Designing a minibinder against an archaeal PIN domain protein

The surface covered by the binder was a mostly helical face of a PIN domain-containing protein from Archaea, where greasy side chains lay among polar and charged ones. Every structure and binding effect described here was computed, not measured.

The target sequence was: MSDNIFDSSAIINCIKAGKADKLLGQYTIELTKFEIGNYIWKRRSGLTEEECLKILRSILVLIESMNLLQVNFEEVMMIALKENITFYDASYLQAAIQYKLKLVTDDLKLYGVACKYVKSLRSLNL

The 66-residue starting binder was: MSELDKFLEELEASLEEEVKKGSKGKVSDEDLAKTTLKVAAYIYKKLGSMSIKQGLDIFFAFRVLR

Predicted structure:
């Protein structure tokens, strides 16, 4: 059974579904920290500063416990240009290709592109 | 009993108190507490320690984001 790299959409949806245990021992990239920080910020309505920081700190500890991979930025750019996807989405895909991992994403555009290169999954199917 | 086992017992008891207070969501607080324990155990093993407060904060985060 090969291992999984998760993008931020899949990580968020695993957490929302009560399936954060599916992330343990799995892979992501540093970009996820920024994307999840921004997600919490967007969801700030009805939360205090203390609550937002508590959530951020807790989720960052979870992400840091995963295996954080490096990407090849030149190969990321080549994928982004070829497939007309964002540099950010291409970063997850390049990591999946380089490290021979399955990609777990709930972004439909990334999912459709990624299936040409690696086995790809939705978080629901974990 | 290992230090990890003592940590998990204390965290579980604390989470049971939080579940009794109740909250709303698609995923039950009981299921979130079980997931919290699995996540906390893994992080504890990887980092060598975790406080009860950190475990409860993870549960809080899961409950809010649910």
């Amino acid at each position: 059974m090969s291992d999984n790299i998760f993008d931020s959409s899949a990580i968020i949806n695993c957490i929302k579904a009560g399936k954060a245990d599916k992330l343990l021992g799995q892979y992501t990239i540093e970009l996820t920290k920024f994307e999840i920080g921004n997600y919490i910020w967007k969801r700030r309505s009805g939360l205090t500063e203390e609550e937002c920081l508590k959530i951020l700190r807790s989720i960052l500890v979870l992400i840091e416990s995963m295996n954080l991979l490096q990407v090849n930025f030149e190969e990321v750019m080549m994928i982004a240009l070829k497939e007309n996807i964002t540099f950010y989405d291409a970063s997850y895909l390049q990591a999946a290709i380089q490290y021979k991992l399955k990609l777990v994403t709930d972004d439909l555009k990334l999912y459709g592109v990624a299936c040409k290169y690696v086995k790809s999954l939705r978080s629901l199917n974990l | 009993m290992s230090e990890l086992d003592k940590f998990l017992e204390e965290l579980e008891a604390s989470l049971e108190e939080e579940v009794k207070k109740g909250s709303k969501g698609k995923v039950s607080d009981e299921d979130l507490a079980k997931t919290t324990l699995k996540v906390a155990a893994y992080i504890y093993k990887k980092l060598g320690s975790m406080s009860i407060k950190q475990g409860l904060d993870i549960f809080f985060a899961f409950r809010v984001l649910r």

The binder's second helix laid V39 and Y42 against the target's L24, while K38 formed a salt bridge with target D21. Its third helix brought A61, F62 and L65 onto a hydrophobic patch formed by target I15, I55, I59 and L62. Each trial made its substitutions in the best design so far, the template, and was compared with it.

In the first trial, introducing K24P+Y42H into the binder raised its predicted affinity, and this variant became the template. Tyrosine had rested on target L24, G25 and S65, hydrogen bonding to the G25 backbone. The smaller histidine stayed on L24 and bonded to the S65 backbone instead. Binder position 24 made no steady contact, though proline may have stiffened its loop, so either substitution could have contributed.

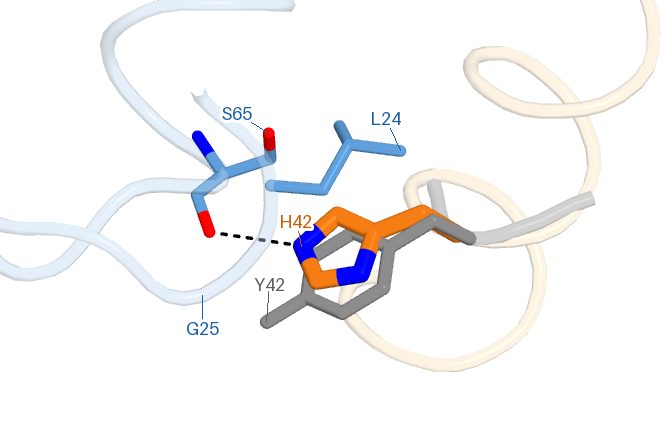
Y42H beside target L24, G25 and S65, with the old side chain in gray, the new one in orange and target residues in blue. These views use one predicted model apiece and draw its polar contacts as dashes; the description keeps to bonds found in a majority of the models.

For the mutant T35D+V39I+A61K, predicted binding diminished sharply, and no reliable pose emerged. Binder T35 had hydrogen bonded to the backbone of target G18, V39 had sat on A20 and L24, and A61 on I55 and I59. Placing charges at such close, largely nonpolar contacts was plausibly costly.

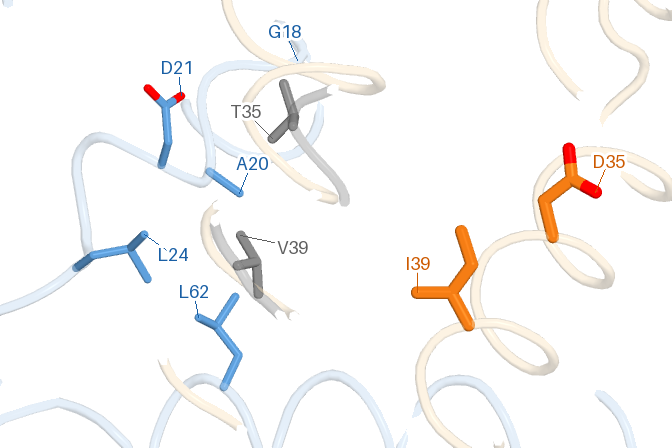
V39I and T35D laid onto the earlier pose, near target G18, A20, D21, L24 and L62.

When A61R+F62H+R66H was applied, predicted binding went far down, again without a dependable pose. Binder F62 had reached target I15, A20, I59 and L62, whereas R66 only grazed K16. A long cation and a polar ring side by side probably suited the hydrophobic patch poorly.

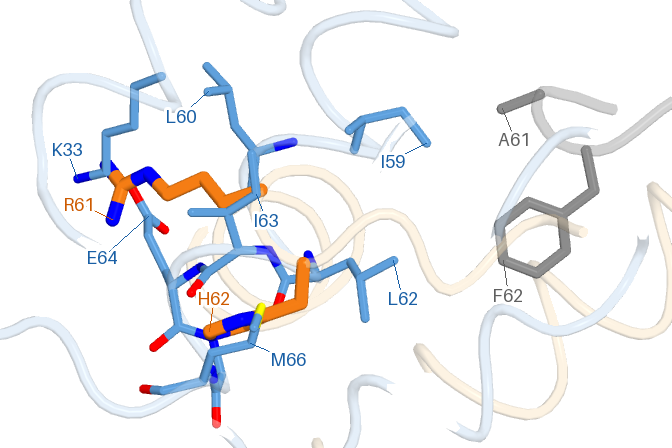
F62H and A61R laid onto the earlier pose, near target residues including I59, L62 and I63.

The V27I+I43A+V64I change was neutral for predicted binding. Isoleucine at binder position 27 kept valine's contacts with target A17 and G18, alanine at 43 only brushed V61, and isoleucine at 64 held I55 but left target L47. Binder F60 lost its packing, while D57 gained a salt bridge to target K54, so losses and gains may have balanced.

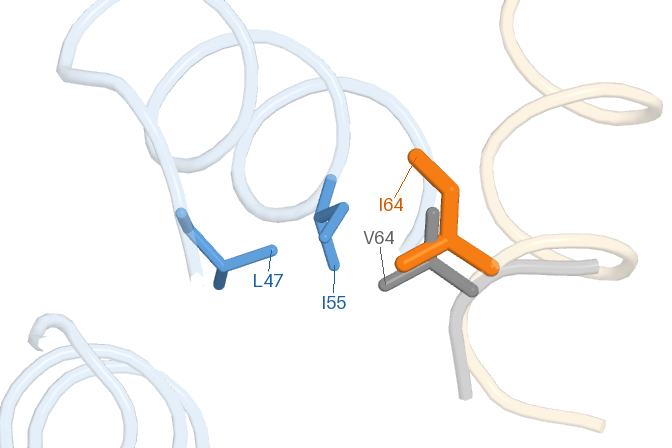
V64I with target L47 and I55.

Introducing H42Y+D57S+F62Q lowered the predicted affinity. Tyrosine returned to the backbone of target G25, and serine preserved aspartate's contacts with K54 and S58. Glutamine, however, scarcely met the patch that phenylalanine had covered, and binder A61 and L65 both slipped off target I59. The missing aromatic ring seemed the likeliest cause.

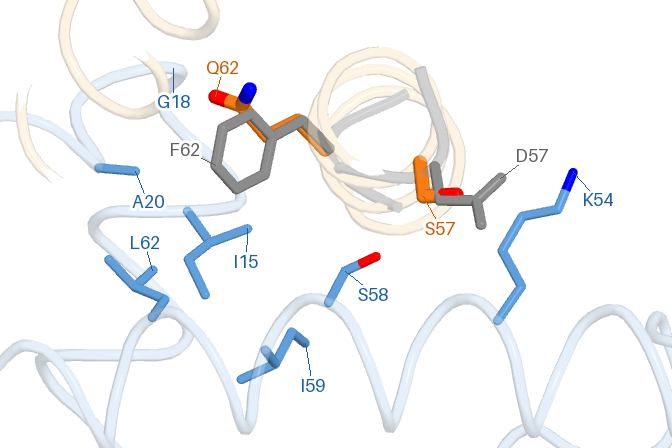
F62Q and D57S with target residues including I15, A20, K54, S58, I59 and L62.

With the mutant V27I+I43N+D57E, modelled binding was diminished. Asparagine added a hydrogen bond to target S65 and glutamate a salt bridge to target R57. But binder position 27 let go of target G18, A61 of I59, and F62 of L62. The new polar contacts apparently did not repay the lost packing.

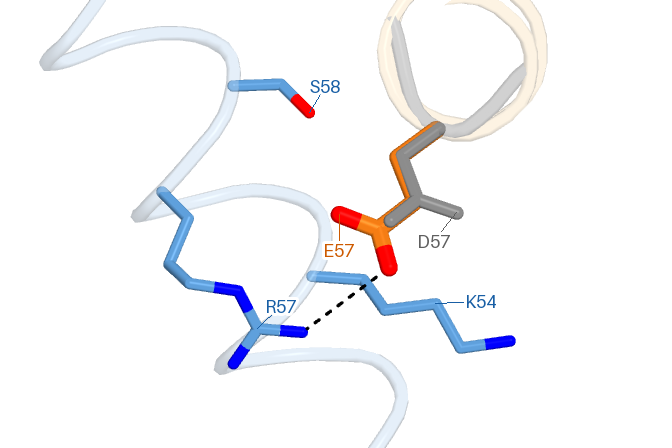
D57E with target K54, R57 and S58.

Once L32Y+V64L was applied, predicted binding dropped steeply. Binder L32 had hardly reached target G18; tyrosine pressed against it and hydrogen bonded to the K16 backbone. Leucine at 64 traded target L47 for E51 and a backbone hydrogen bond to R43, while binder F60 lost its contacts. The bulkier pair may have disturbed the fit, though the contacts did not clearly account for so large a fall.

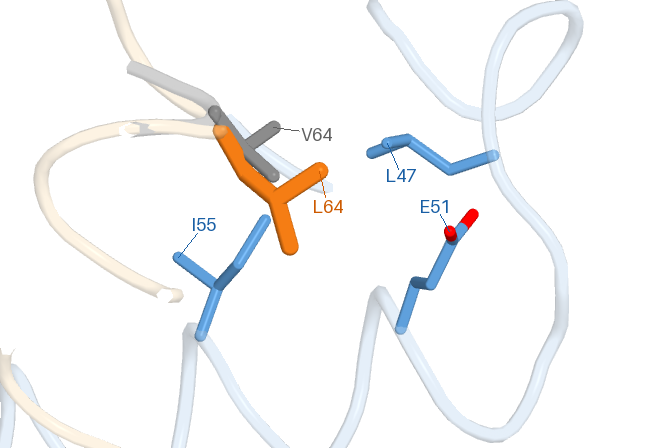
V64L with target L47, E51 and I55.

The L47M+M50L change made little difference to predicted binding. Binder L47 had just skimmed target V61, while the longer, flexible methionine lay against E64 and S65. Position 50 had no lasting contact either way. The extra reach brought no clear benefit, and the template stayed.

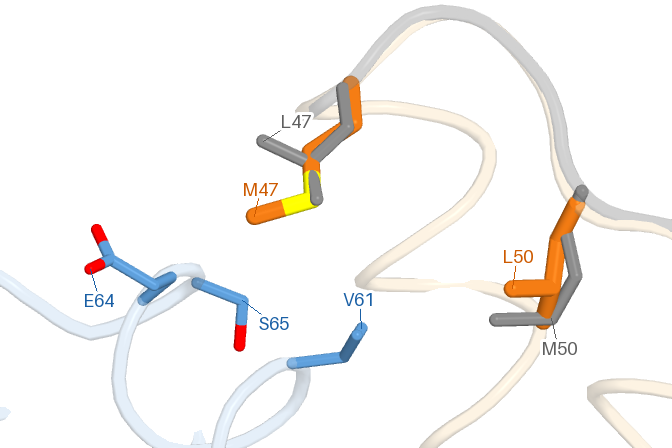
L47M and M50L, with target V61, E64 and S65.

Introducing I43F+F62V greatly lowered the computed affinity. Phenylalanine at 43 spread from target V61 onto L62 and S65, but valine at 62 retained only I15, and binder H42 lost its hydrogen bond. Valine is hydrophobic but was probably too short to span the patch, and a ring added elsewhere did not rescue the design.

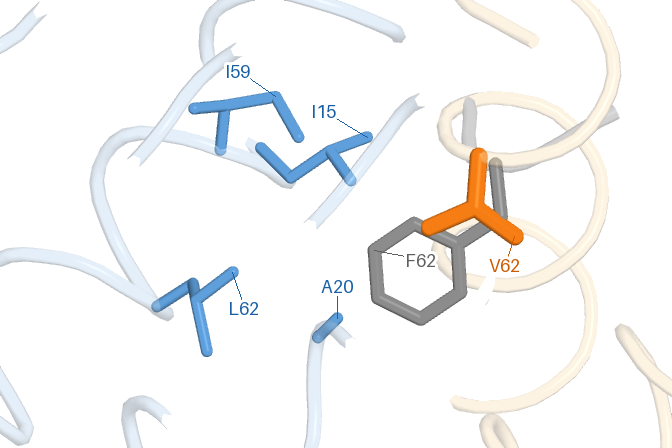
F62V with target I15, A20, I59 and L62.

In the mutant H42Y+F60Y, predicted binding was preserved. Tyrosine at 60 stayed on target K54 and I55 and turned the contact with E51 into a hydrogen bond, a natural use of a hydroxyl beside a carboxylate. Tyrosine at 42 resumed its original contacts, and the even result cast doubt on histidine alone explaining the first trial's gain.

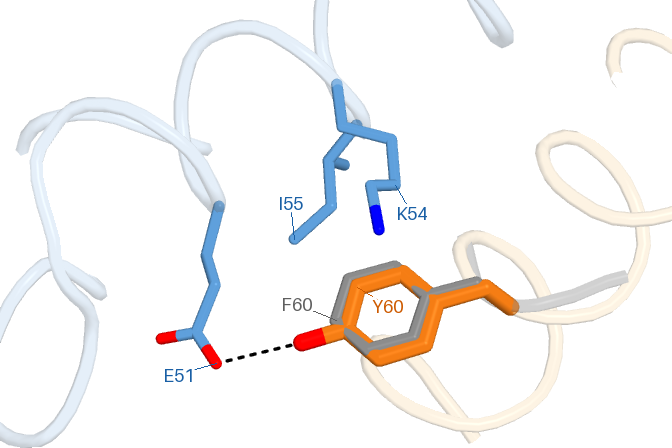
F60Y with target E51, K54 and I55.

When V39Y+I58N+R66Y was applied, predicted binding fell a long way, and the complex could not be modelled with confidence. Binder I58 and R66 had been only marginally in contact, but V39 had sat directly on target A20 and L24. Tyrosine may have been too large there, although asparagine could also have unsettled the third helix.

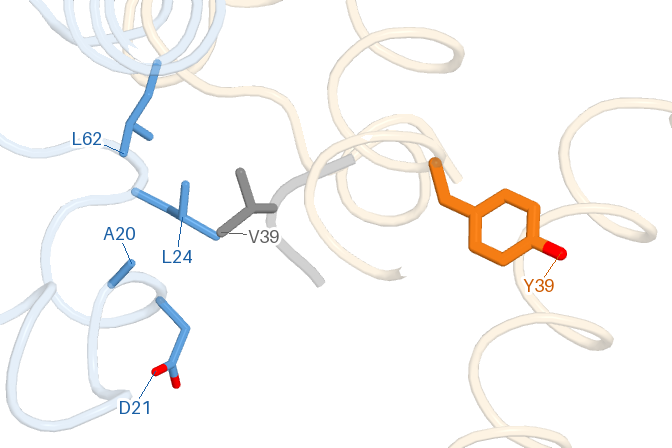
V39Y laid onto the earlier pose, near target A20, D21, L24 and L62.

The K46E+L47I+V64L change left predicted binding about level. Glutamate rested on target S65, which lysine had only grazed, and isoleucine remained as distant from V61 as leucine had been. Leucine at 64 again met target E51 and I55, and binder F60 again lost its packing. Since V64L was tolerated here, L32Y became the stronger suspect in the earlier pairing.

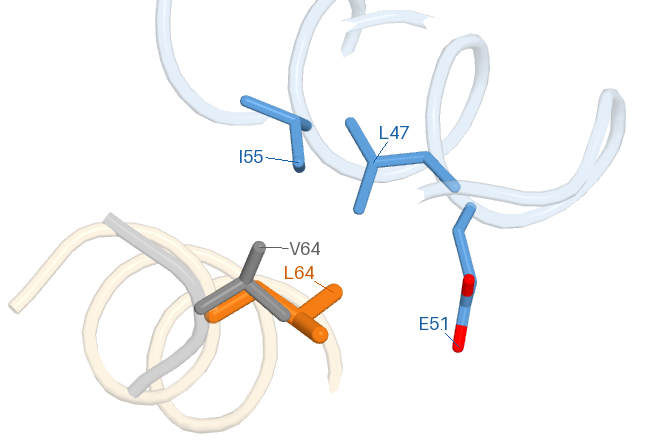
V64L with target L47, E51 and I55.

Introducing V39T+F60H reduced the predicted affinity. Threonine, shaped like valine but polar, held target L24 and lost A20. Histidine kept none of phenylalanine's contacts, and binder D57 left target K54 as binder K53 came near that like charge. Because F60 had disengaged without penalty before, the hydroxyl at 39 or the charge repulsion may have mattered more.

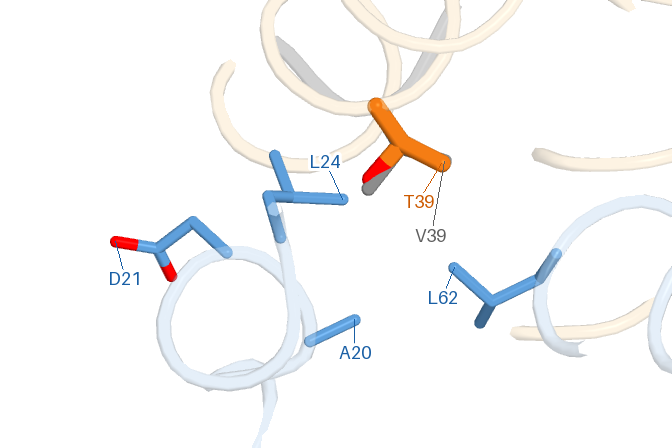
V39T with target A20, D21, L24 and L62.

For the mutant E3K+F59Y, computed binding was essentially unchanged. Neither binder position touched the target steadily before or after, which presumably explained why a charge reversal and an added hydroxyl were tolerated.

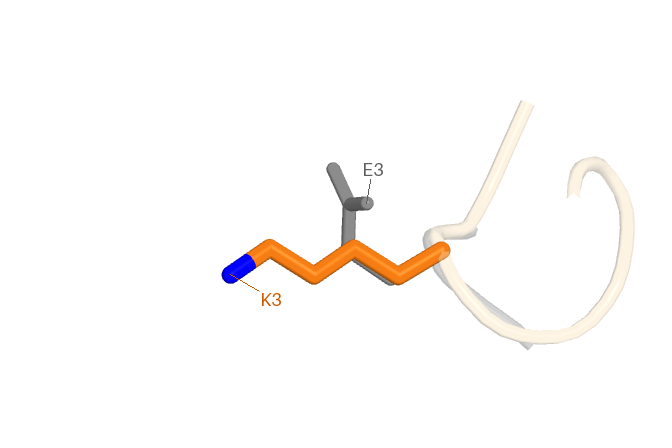
E3K, with no target residue close enough to be drawn.

When K46G+D57A+V64A was applied, predicted binding stayed flat. Glycine gave up lysine's faint contacts. Alanine at 57 lost target K54 but kept the backbone hydrogen bond to S58, and alanine at 64 still touched I55, though not target L47. Binder F60 disengaged once more, suggesting that this edge of the interface contributed little.

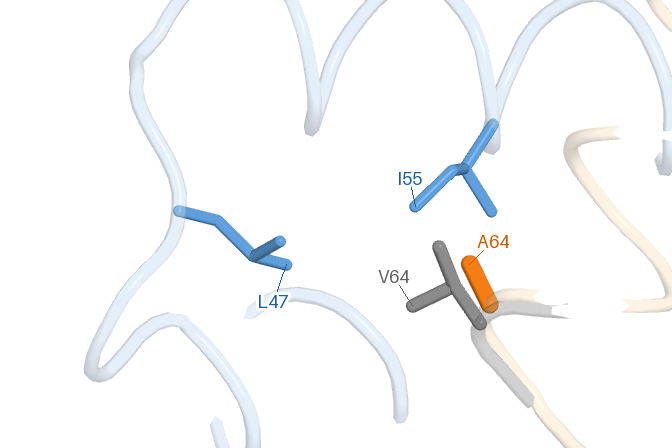
V64A with target L47 and I55.

The L32T+K38I+F60I change hurt predicted binding. Isoleucine could not reproduce the salt bridge from binder K38 to target D21, and positions 32 and 60 were left without steady contacts. Binder A61 also lost target I59, and V64 lost target L47. The broken charge pair was a reasonable explanation, but it was not tested alone.

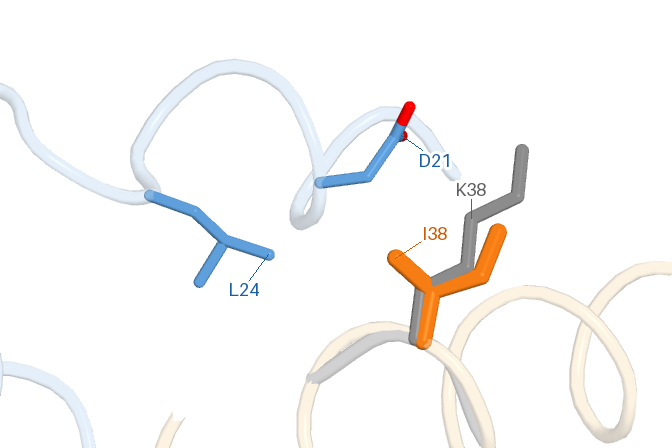
K38I with target D21 and L24.

Introducing H42V+L65I+R66G cut the predicted affinity severely. Valine stayed on target L24 but lacked histidine's hydrogen bond to the S65 backbone. Isoleucine matched leucine's contacts with I15, I55 and I59, and glycine, like arginine, only brushed K16. That hardly explained the size of the loss; a β-branched residue followed by glycine may have frayed the end of the helix.

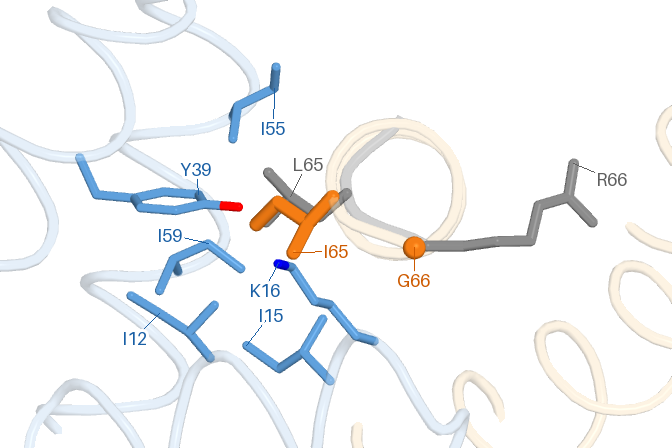
L65I and R66G with target residues including I15, K16, I55 and I59.

In the mutant E9A+S14R+L47M, predicted binding was enhanced, and this variant became the template. Methionine again reached target E64 and S65, while binder positions 9 and 14 had no steady target contact before or after. Since L47M had been neutral alongside M50L, the first-helix substitutions may have helped through helix stability or overall charge, but the contacts did not settle it.

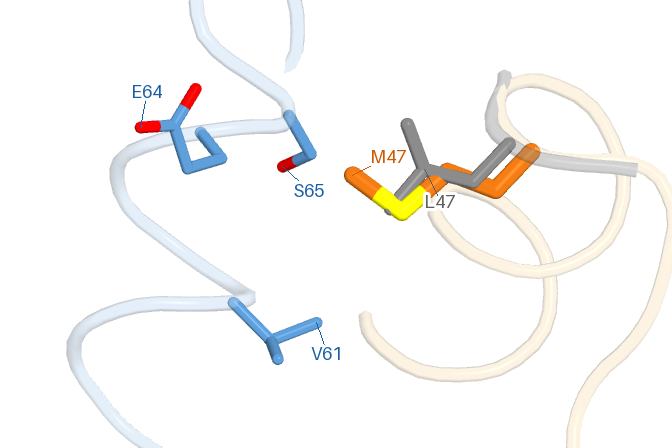
L47M with target V61, E64 and S65.

When K46R+D57E was applied, predicted binding held steady. Arginine exchanged lysine's hydrogen bond to the backbone of target S65 for packing on that residue and a bond to N67. Glutamate again bridged to target R57, while binder A61 lost I59. Extra polar links once more brought no net gain.

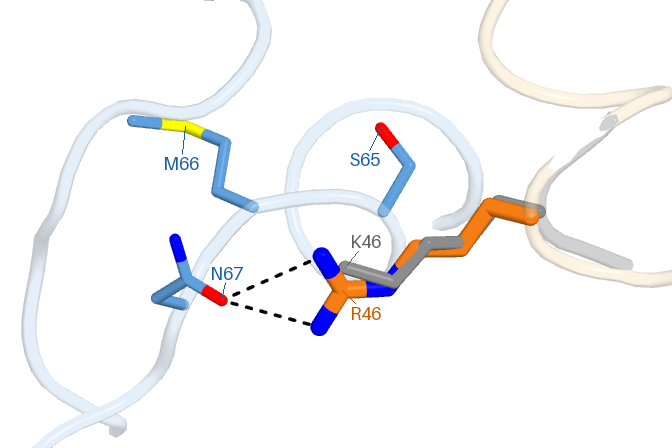
K46R with target S65, M66 and N67.

The best design therefore carried K24P+Y42H from the first trial and E9A+S14R+L47M from the eighteenth. Its predicted binding was far better than that of the starting design, and its interface was modelled with confidence.

The final sequence was: MSELDKFLAELEARLEEEVKKGSPGKVSDEDLAKTTLKVAAHIYKKMGSMSIKQGLDIFFAFRVLR

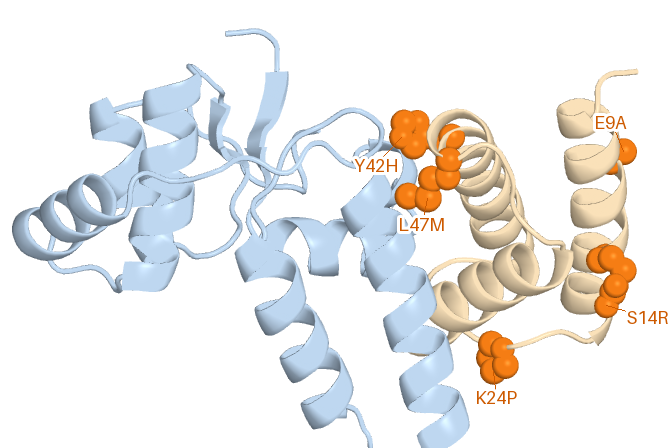
The final complex, with the target in pale blue, the binder in pale orange and side chains that differ from the start as orange spheres.

So what did this target want? Substitutions always came in groups, so each preference remained an inference. Above all, the predictions favored covering the patch of target I15, I55, I59 and L62 with a large hydrophobic ring at binder position 62, supported by alanine at 61 and leucine at 65. On the second helix they favored a compact, nonpolar valine at 39 against target A20 and L24, threonine at 35 by G18, lysine at 38 opposite D21, and histidine or tyrosine at 42 to hydrogen bond with the target backbone.

Binder positions 46, 47, 57, 60 and 64 tolerated some variety, and added salt bridges there brought no evident reward. What the predictions argued against was a smaller or more polar residue at 62, charge at 35 or 61, bulk at 32 or 39, and any new polar contact bought at the expense of hydrophobic packing.